# Editing a minibinder against an ice-structuring protein

The target is a type-2 ice-structuring protein-like sequence from Syngnathinae.

Target sequence: MLTVSLVVCAMVALATADDPAGDHPHTNVATCPANWKQHNNRCYYFESSTKNWADAEVQCQTMGGNLVSIHNDDEHKFLQTLTQSETWIGGSGCQTPGSFFWIDGTAMTNTVWCPEKPDNTLPECCIQTNSQVGKCWDDVACDTLLPYVCARHL

Starting binder: QPPLHPENLTPEQQREIDRLYMEKLRAYLQKALERSQANGGEPAMSEGESSREFMEFPKDLWEELKQ

All structures and effects on binding described here are computed predictions, not measurements.

## Design 1

Problem: The binder's Arg26, in helix 1, hydrogen-bonds to the backbone of target Ile103. What follows from changing Arg26 to Lys?

Solution: Predicted stability is about the same, and the edit is not kept. Lysine makes no lasting target contact, so the hydrogen bond seems dispensable.

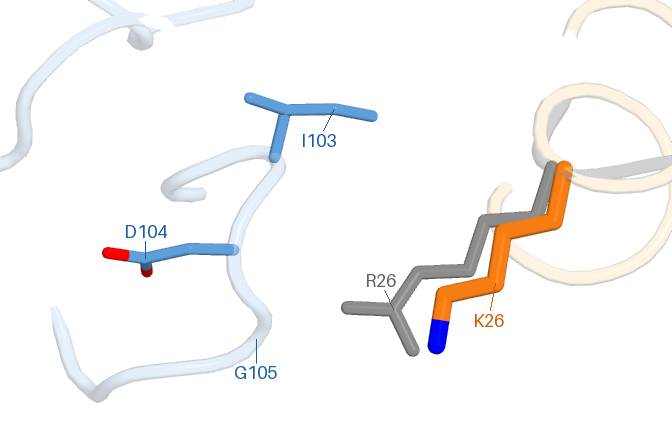
Arg26 to Lys near target Ile103, with the old side chain gray, the new one orange and target residues blue. Here and below, any dashes link polar atoms that lie close in one sampled model; the text goes by what most predictions agree on, which may be fewer bonds.

## Design 2

Problem: In helix 1, Asp18 hydrogen-bonds to target Gln95 and Ser99, and Tyr21 lies against target Gln95 and Phe101. In helix 2, Glu47 and Ser50 both hydrogen-bond to target Asn52. What do Asp18 to Tyr, Tyr21 to Phe, Glu47 to Ala and Ser50 to Ala do together?

Solution: They are predicted to destabilize the complex greatly and are dropped. No reliable binding arrangement emerges. Losing polar contacts on both helices may be responsible, but no single edit can be blamed.

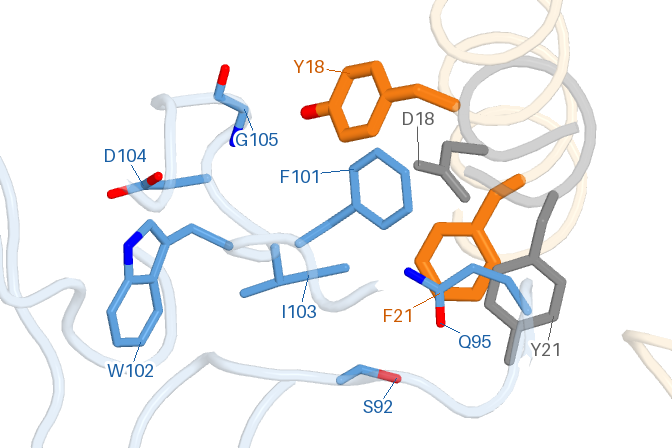
Asp18 to Tyr and Tyr21 to Phe, with target Gln95 and Phe101.

## Design 3

Problem: The binder's loop residue Pro6 touches target Pro97, and Met55 in helix 2 meets target Cys94, Pro123 and Cys125. Asp18 and Glu47 make the hydrogen bonds just described. How do Pro6 to Thr, Asp18 to Asn, Glu47 to Ser and Met55 to Ile fare?

Solution: The set is predicted to destabilize the complex and is discarded. Thr6 and Ser47 only graze the target. Asn18 keeps target Gln95 and adds Phe101 but loses Ser99, while Ile55 retains only Pro123. Several small losses probably add up.

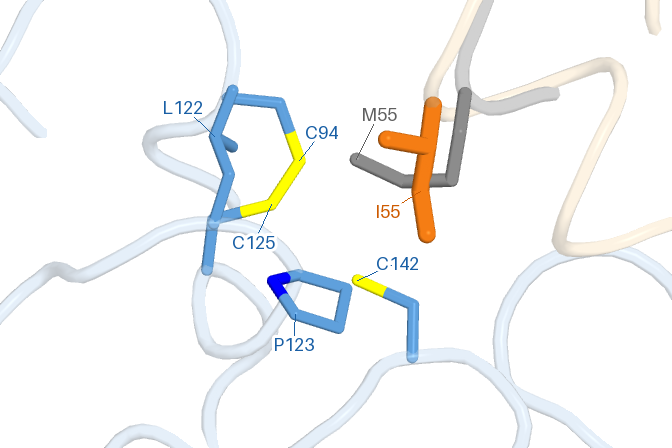
Met55 to Ile, with target Cys94, Pro123 and Cys125.

## Design 4

Problem: Arg26 still bonds to the backbone of target Ile103. What about Arg26 to Leu?

Solution: This edit is predicted to destabilize the complex and is not kept. Leucine scarcely reaches Ile103, and the binder's Glu47 loses a hydrogen bond to target Asn52 and its contact with Leu145. Since lysine gives up the Ile103 bond harmlessly, this position may simply prefer a polar residue.

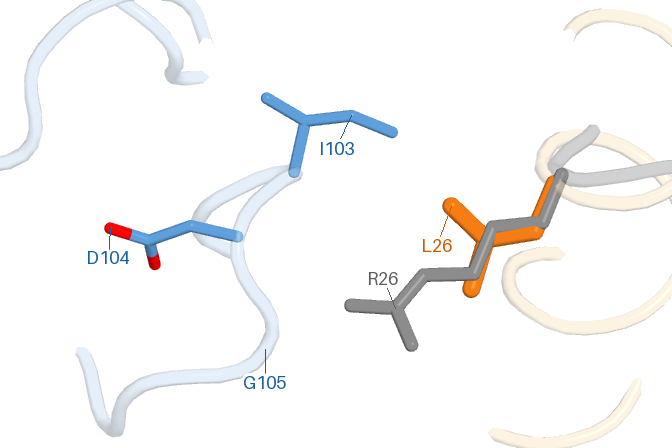
Arg26 to Leu, beside target Ile103.

## Design 5

Problem: Glu47 hydrogen-bonds to target Asn52 through both side chain and backbone, touches Leu145, and sits near the like-charged Asp55. What is the effect of Glu47 to Leu?

Solution: The complex is predicted to be destabilized, so Glu47 stays. Leucine preserves the backbone bond and the Leu145 contact, but the side-chain bond goes, and the binder's Met55 loses target Cys94 and Cys125. These losses apparently outweigh any relief from repulsion.

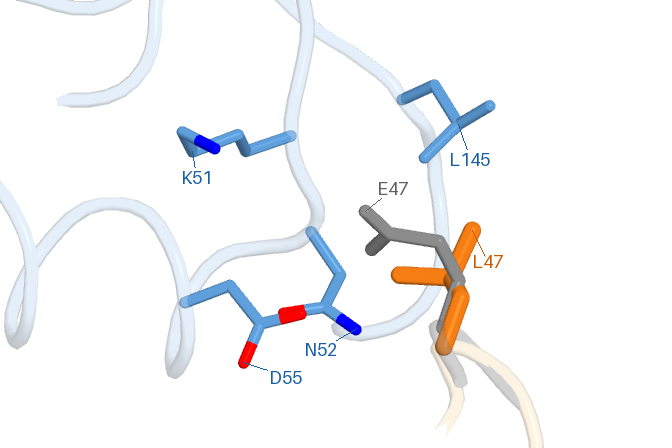
Glu47 to Leu, with target Asn52, Asp55 and Leu145.

## Design 6

Problem: Gln14, in helix 1, rests against and hydrogen-bonds to target Thr96 and Ser99. How does Gln14 to Met compare?

Solution: It is predicted to destabilize the complex and is set aside. The binder's placement becomes uncertain. Methionine is similar in size but lacks the amide, which likely suits these hydroxyl-bearing target residues.

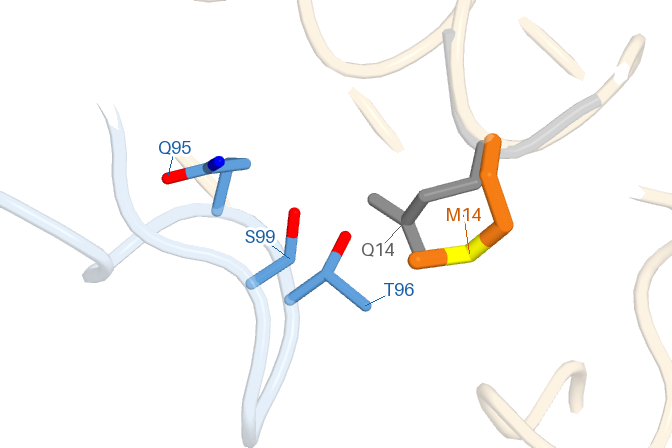
Gln14 to Met, with target Thr96 and Ser99.

## Design 7

Problem: Met22, in helix 1, touches target Phe101. What happens with Met22 to Phe?

Solution: The edit is predicted to stabilize the complex, giving a new best design so far. Phe22 contacts target Phe101, Ile103 and Gly105. Its flat ring plausibly covers this nonpolar patch better than methionine does.

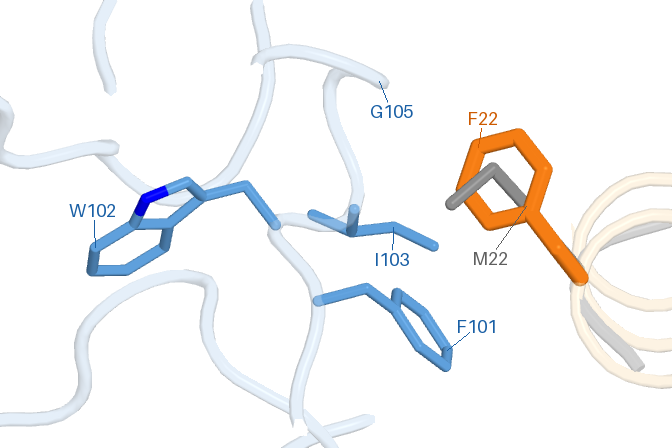
Met22 to Phe, with target Phe101, Ile103 and Gly105.

## Design 8

Problem: Tyr21 lies against target Gln95 and Phe101. What does Tyr21 to Gln do?

Solution: A large destabilization is predicted, and Tyr21 stays. The binder has no dependable placement, suggesting that the aromatic ring provides packing that a flexible amide cannot.

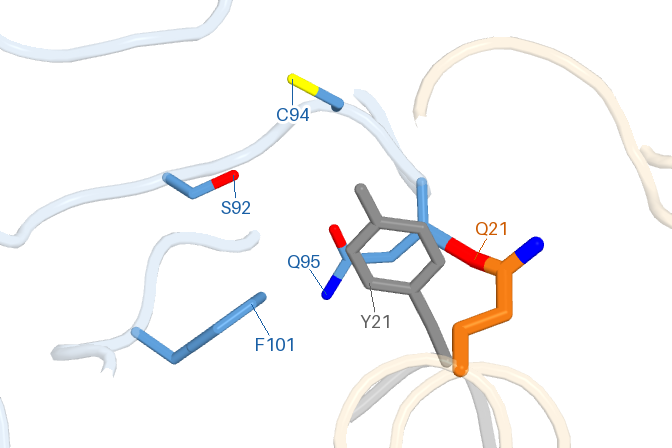
Tyr21 to Gln, with target Gln95 and Phe101.

## Design 9

Problem: In helix 1, Ala32 grazes target Val58, and Ser36 grazes Val58 and Thr62. In helix 2, Trp62 touches target Thr96 and bonds to the Gln95 backbone, while Lys66 has no lasting contact. What comes of Ala32 to Met, Ser36 to Phe, Trp62 to Arg and Lys66 to Phe?

Solution: Together they are predicted to stabilize the complex greatly, and all join the best design so far. Met32 meets target Ala54 and Val58, Phe36 covers Val58 and Thr62, and Phe66 reaches Thr96. Arg62 bonds to the target's Cys94 backbone and touches Leu122. Larger nonpolar side chains probably fill unused space, though each edit's share is unknown.

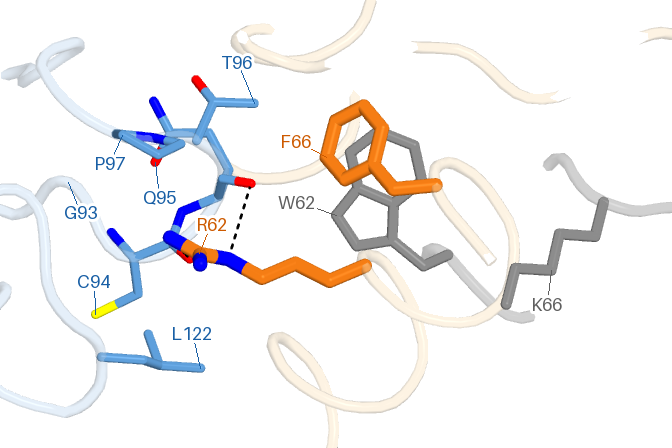
Trp62 to Arg and Lys66 to Phe, with target Cys94, Gln95, Thr96 and Leu122.

## Design 10

Problem: Leu29, in helix 1, nestles against target Ala54, Glu57 and Ile103. What is expected from Leu29 to Glu?

Solution: It is predicted to destabilize the complex sharply and is dropped. No trustworthy arrangement is found. The edit likely puts a negative charge among nonpolar groups and beside the target's own Glu57.

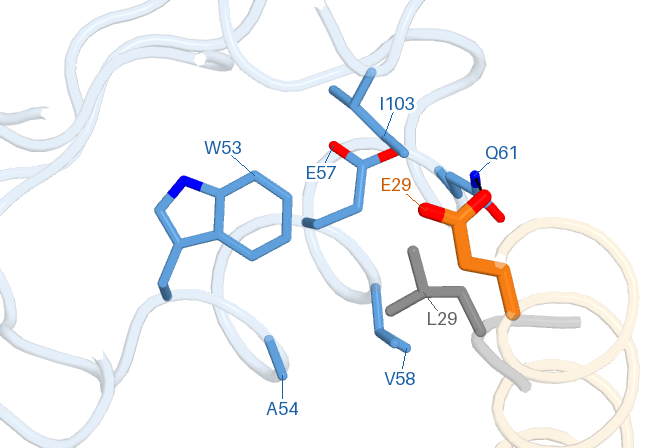
Leu29 to Glu, with target Ala54, Glu57 and Ile103.

## Design 11

Problem: Ser51, in helix 2, hydrogen-bonds to target Asn52 and touches Asp143. How does Ser51 to Arg fare?

Solution: The prediction is a strongly destabilized complex, so Ser51 remains. Arginine forms a salt bridge with Asp143, but binder positions 50 and 51 both lose their bonds to Asn52, and Met55 loses target Cys142. The bulky side chain may disturb a close fit.

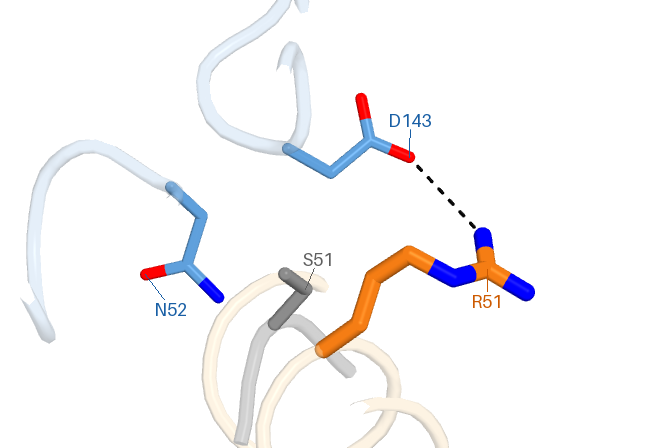
Ser51 to Arg, with target Asn52 and Asp143.

## Design 12

Problem: Pro58, within helix 2, touches target Cys94. What follows from Pro58 to Leu?

Solution: Leucine is predicted to stabilize the complex substantially and enters the best design so far. It contacts target Cys94 and Cys142, while the binder's Tyr21 gains a hydrogen bond to target Ser92, and Glu47 is no longer close to target Asp55. Longer nonpolar reach probably helps, as may removing a proline from a helix.

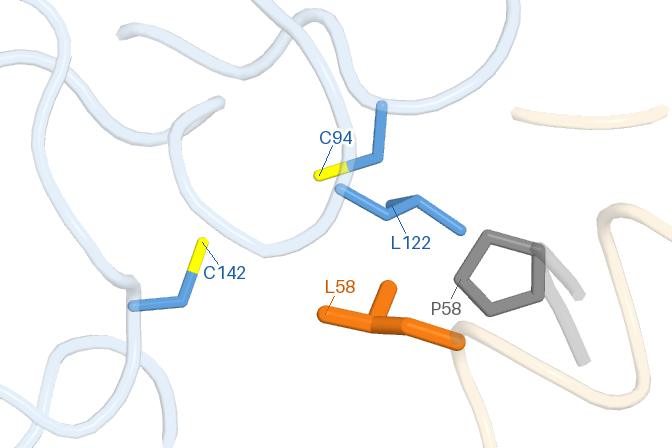
Pro58 to Leu, with target Cys94 and Cys142.

## Design 13

Problem: Arg26 now only brushes target Ile103. What does Arg26 to Asn do?

Solution: Predicted stability hardly moves, and Arg26 stays. Asparagine also just brushes Ile103, consistent with a peripheral position that accepts different polar residues.

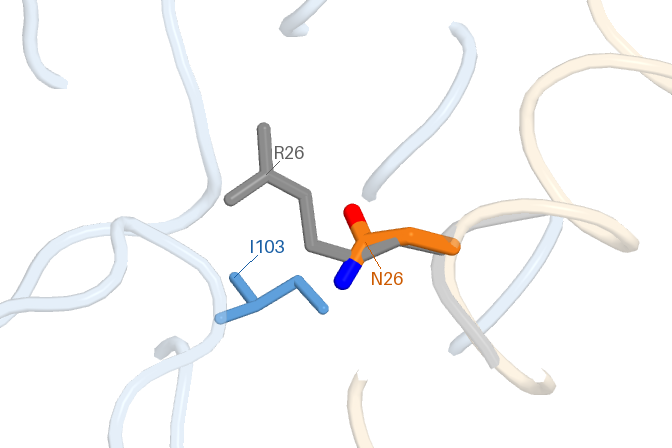
Arg26 to Asn, beside target Ile103.

## Design 14

Problem: Arg62 now bonds to the backbone of target Gln95 and lies against Gln95 and Leu122. What about Arg62 to Lys?

Solution: The complex is predicted to be about as stable, and the edit is not adopted. Lysine only skims target Cys94 and Gln95. Possibly in compensation, the binder's Tyr21 bonds to the Cys94 backbone and Leu58 reaches Leu122.

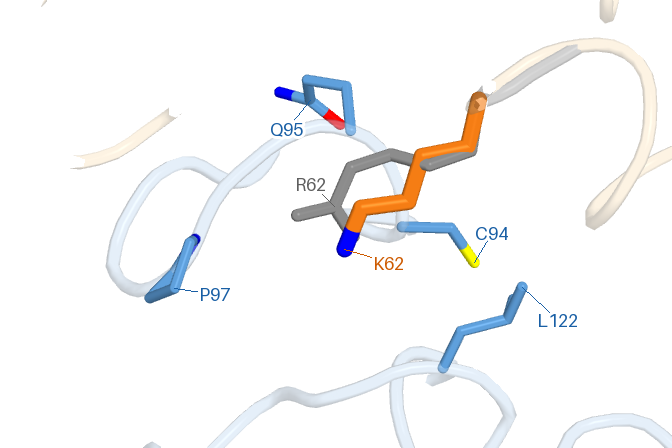
Arg62 to Lys, with target Cys94, Gln95 and Leu122.

## Design 15

Problem: The binder's Phe22 covers target Phe101, Ile103 and Gly105. Leu33 touches target Val58, Glu47 touches target Leu145, and Lys59 has no lasting contact. What do Phe22 to Trp, Leu33 to Asp, Glu47 to Leu and Lys59 to Tyr do?

Solution: They are predicted to destabilize the complex severely and are discarded. Trp22 keeps only Phe101, Asp33 puts a charge against Val58, and Leu47 loses Leu145. Tyr59 gains target Leu122 and Pro123. Poorer nonpolar packing may dominate, but the edits cannot be separated.

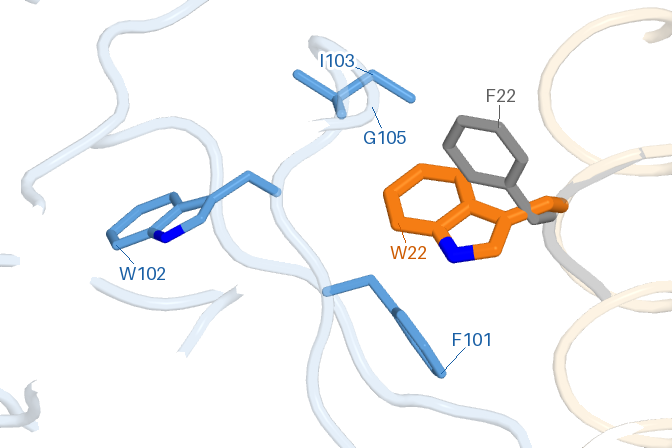
Phe22 to Trp, with target Phe101, Ile103 and Gly105.

## Design 16

Problem: The binder's His5 and Arg15 have no lasting target contacts. Phe22 covers the target's Phe101 patch, and Arg62 meets target Gln95 and Leu122. How do His5 to Ser, Arg15 to Glu, Phe22 to Leu and Arg62 to Tyr compare?

Solution: Predicted stability is essentially unchanged, and none is kept. Ser5 and Glu15 make no steady contact, Leu22 merely grazes target Ile103, and Tyr62 touches Leu122. New contacts from Leu58 to target Leu122 and from Phe66 to target Gln95 may offset the lost packing.

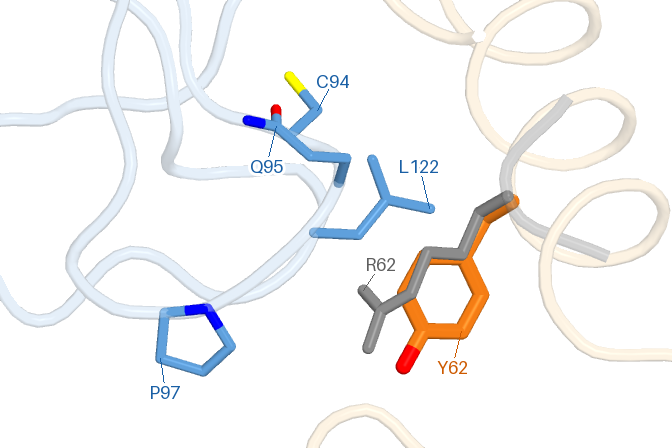
Arg62 to Tyr, with target Gln95 and Leu122.

## What this target wants

The best overall is design 12, which carries Met22 to Phe, Ala32 to Met, Ser36 to Phe, Pro58 to Leu, Trp62 to Arg and Lys66 to Phe. Its interface is modelled with confidence, and the complex is predicted to be far more stable than at the start.

Final binder: QPPLHPENLTPEQQREIDRLYFEKLRAYLQKMLERFQANGGEPAMSEGESSREFMEFLKDLREELFQ

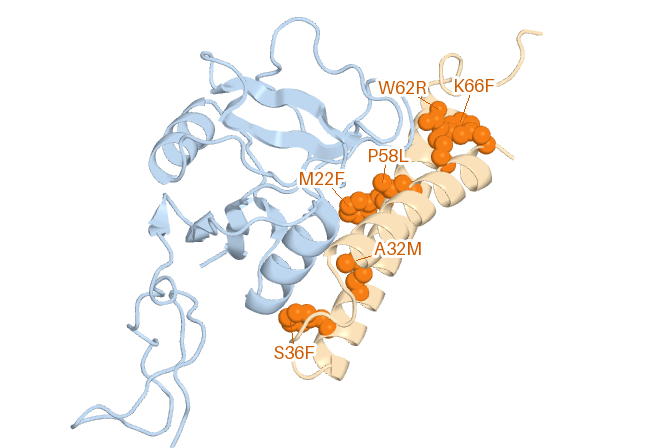
The final complex, with the target pale blue, the binder pale orange and side chains that differ from the start as orange spheres.

The predictions favor a broad nonpolar face on helix 1. It includes an aromatic ring at binder position 21 against target Gln95 and Phe101, with Phe22, Leu25 and Leu29 around target Ile103. Met32, Leu33 and Phe36 extend it along the target helix bearing Val58. On helix 2, Phe54, Met55 and Leu58 gather around target Cys142, and Phe66 reaches target Thr96. Several of these residues are supported only by modelled contacts or combined edits.

Polar side chains are favored at the edges: Gln14 and Asp18 toward the target's Gln95 to Ser99 loop, and the small Ser50 and Ser51 toward target Asn52. Binder position 62 is tolerant, and position 26 accepts the polar residues tried.

The predictions argue against a negative charge at binder position 29, losing the ring at 21, proline at 58, and nonpolar replacements at 14, 26 or 47. They also disfavor a bulky arginine at 51, even though it forms a salt bridge.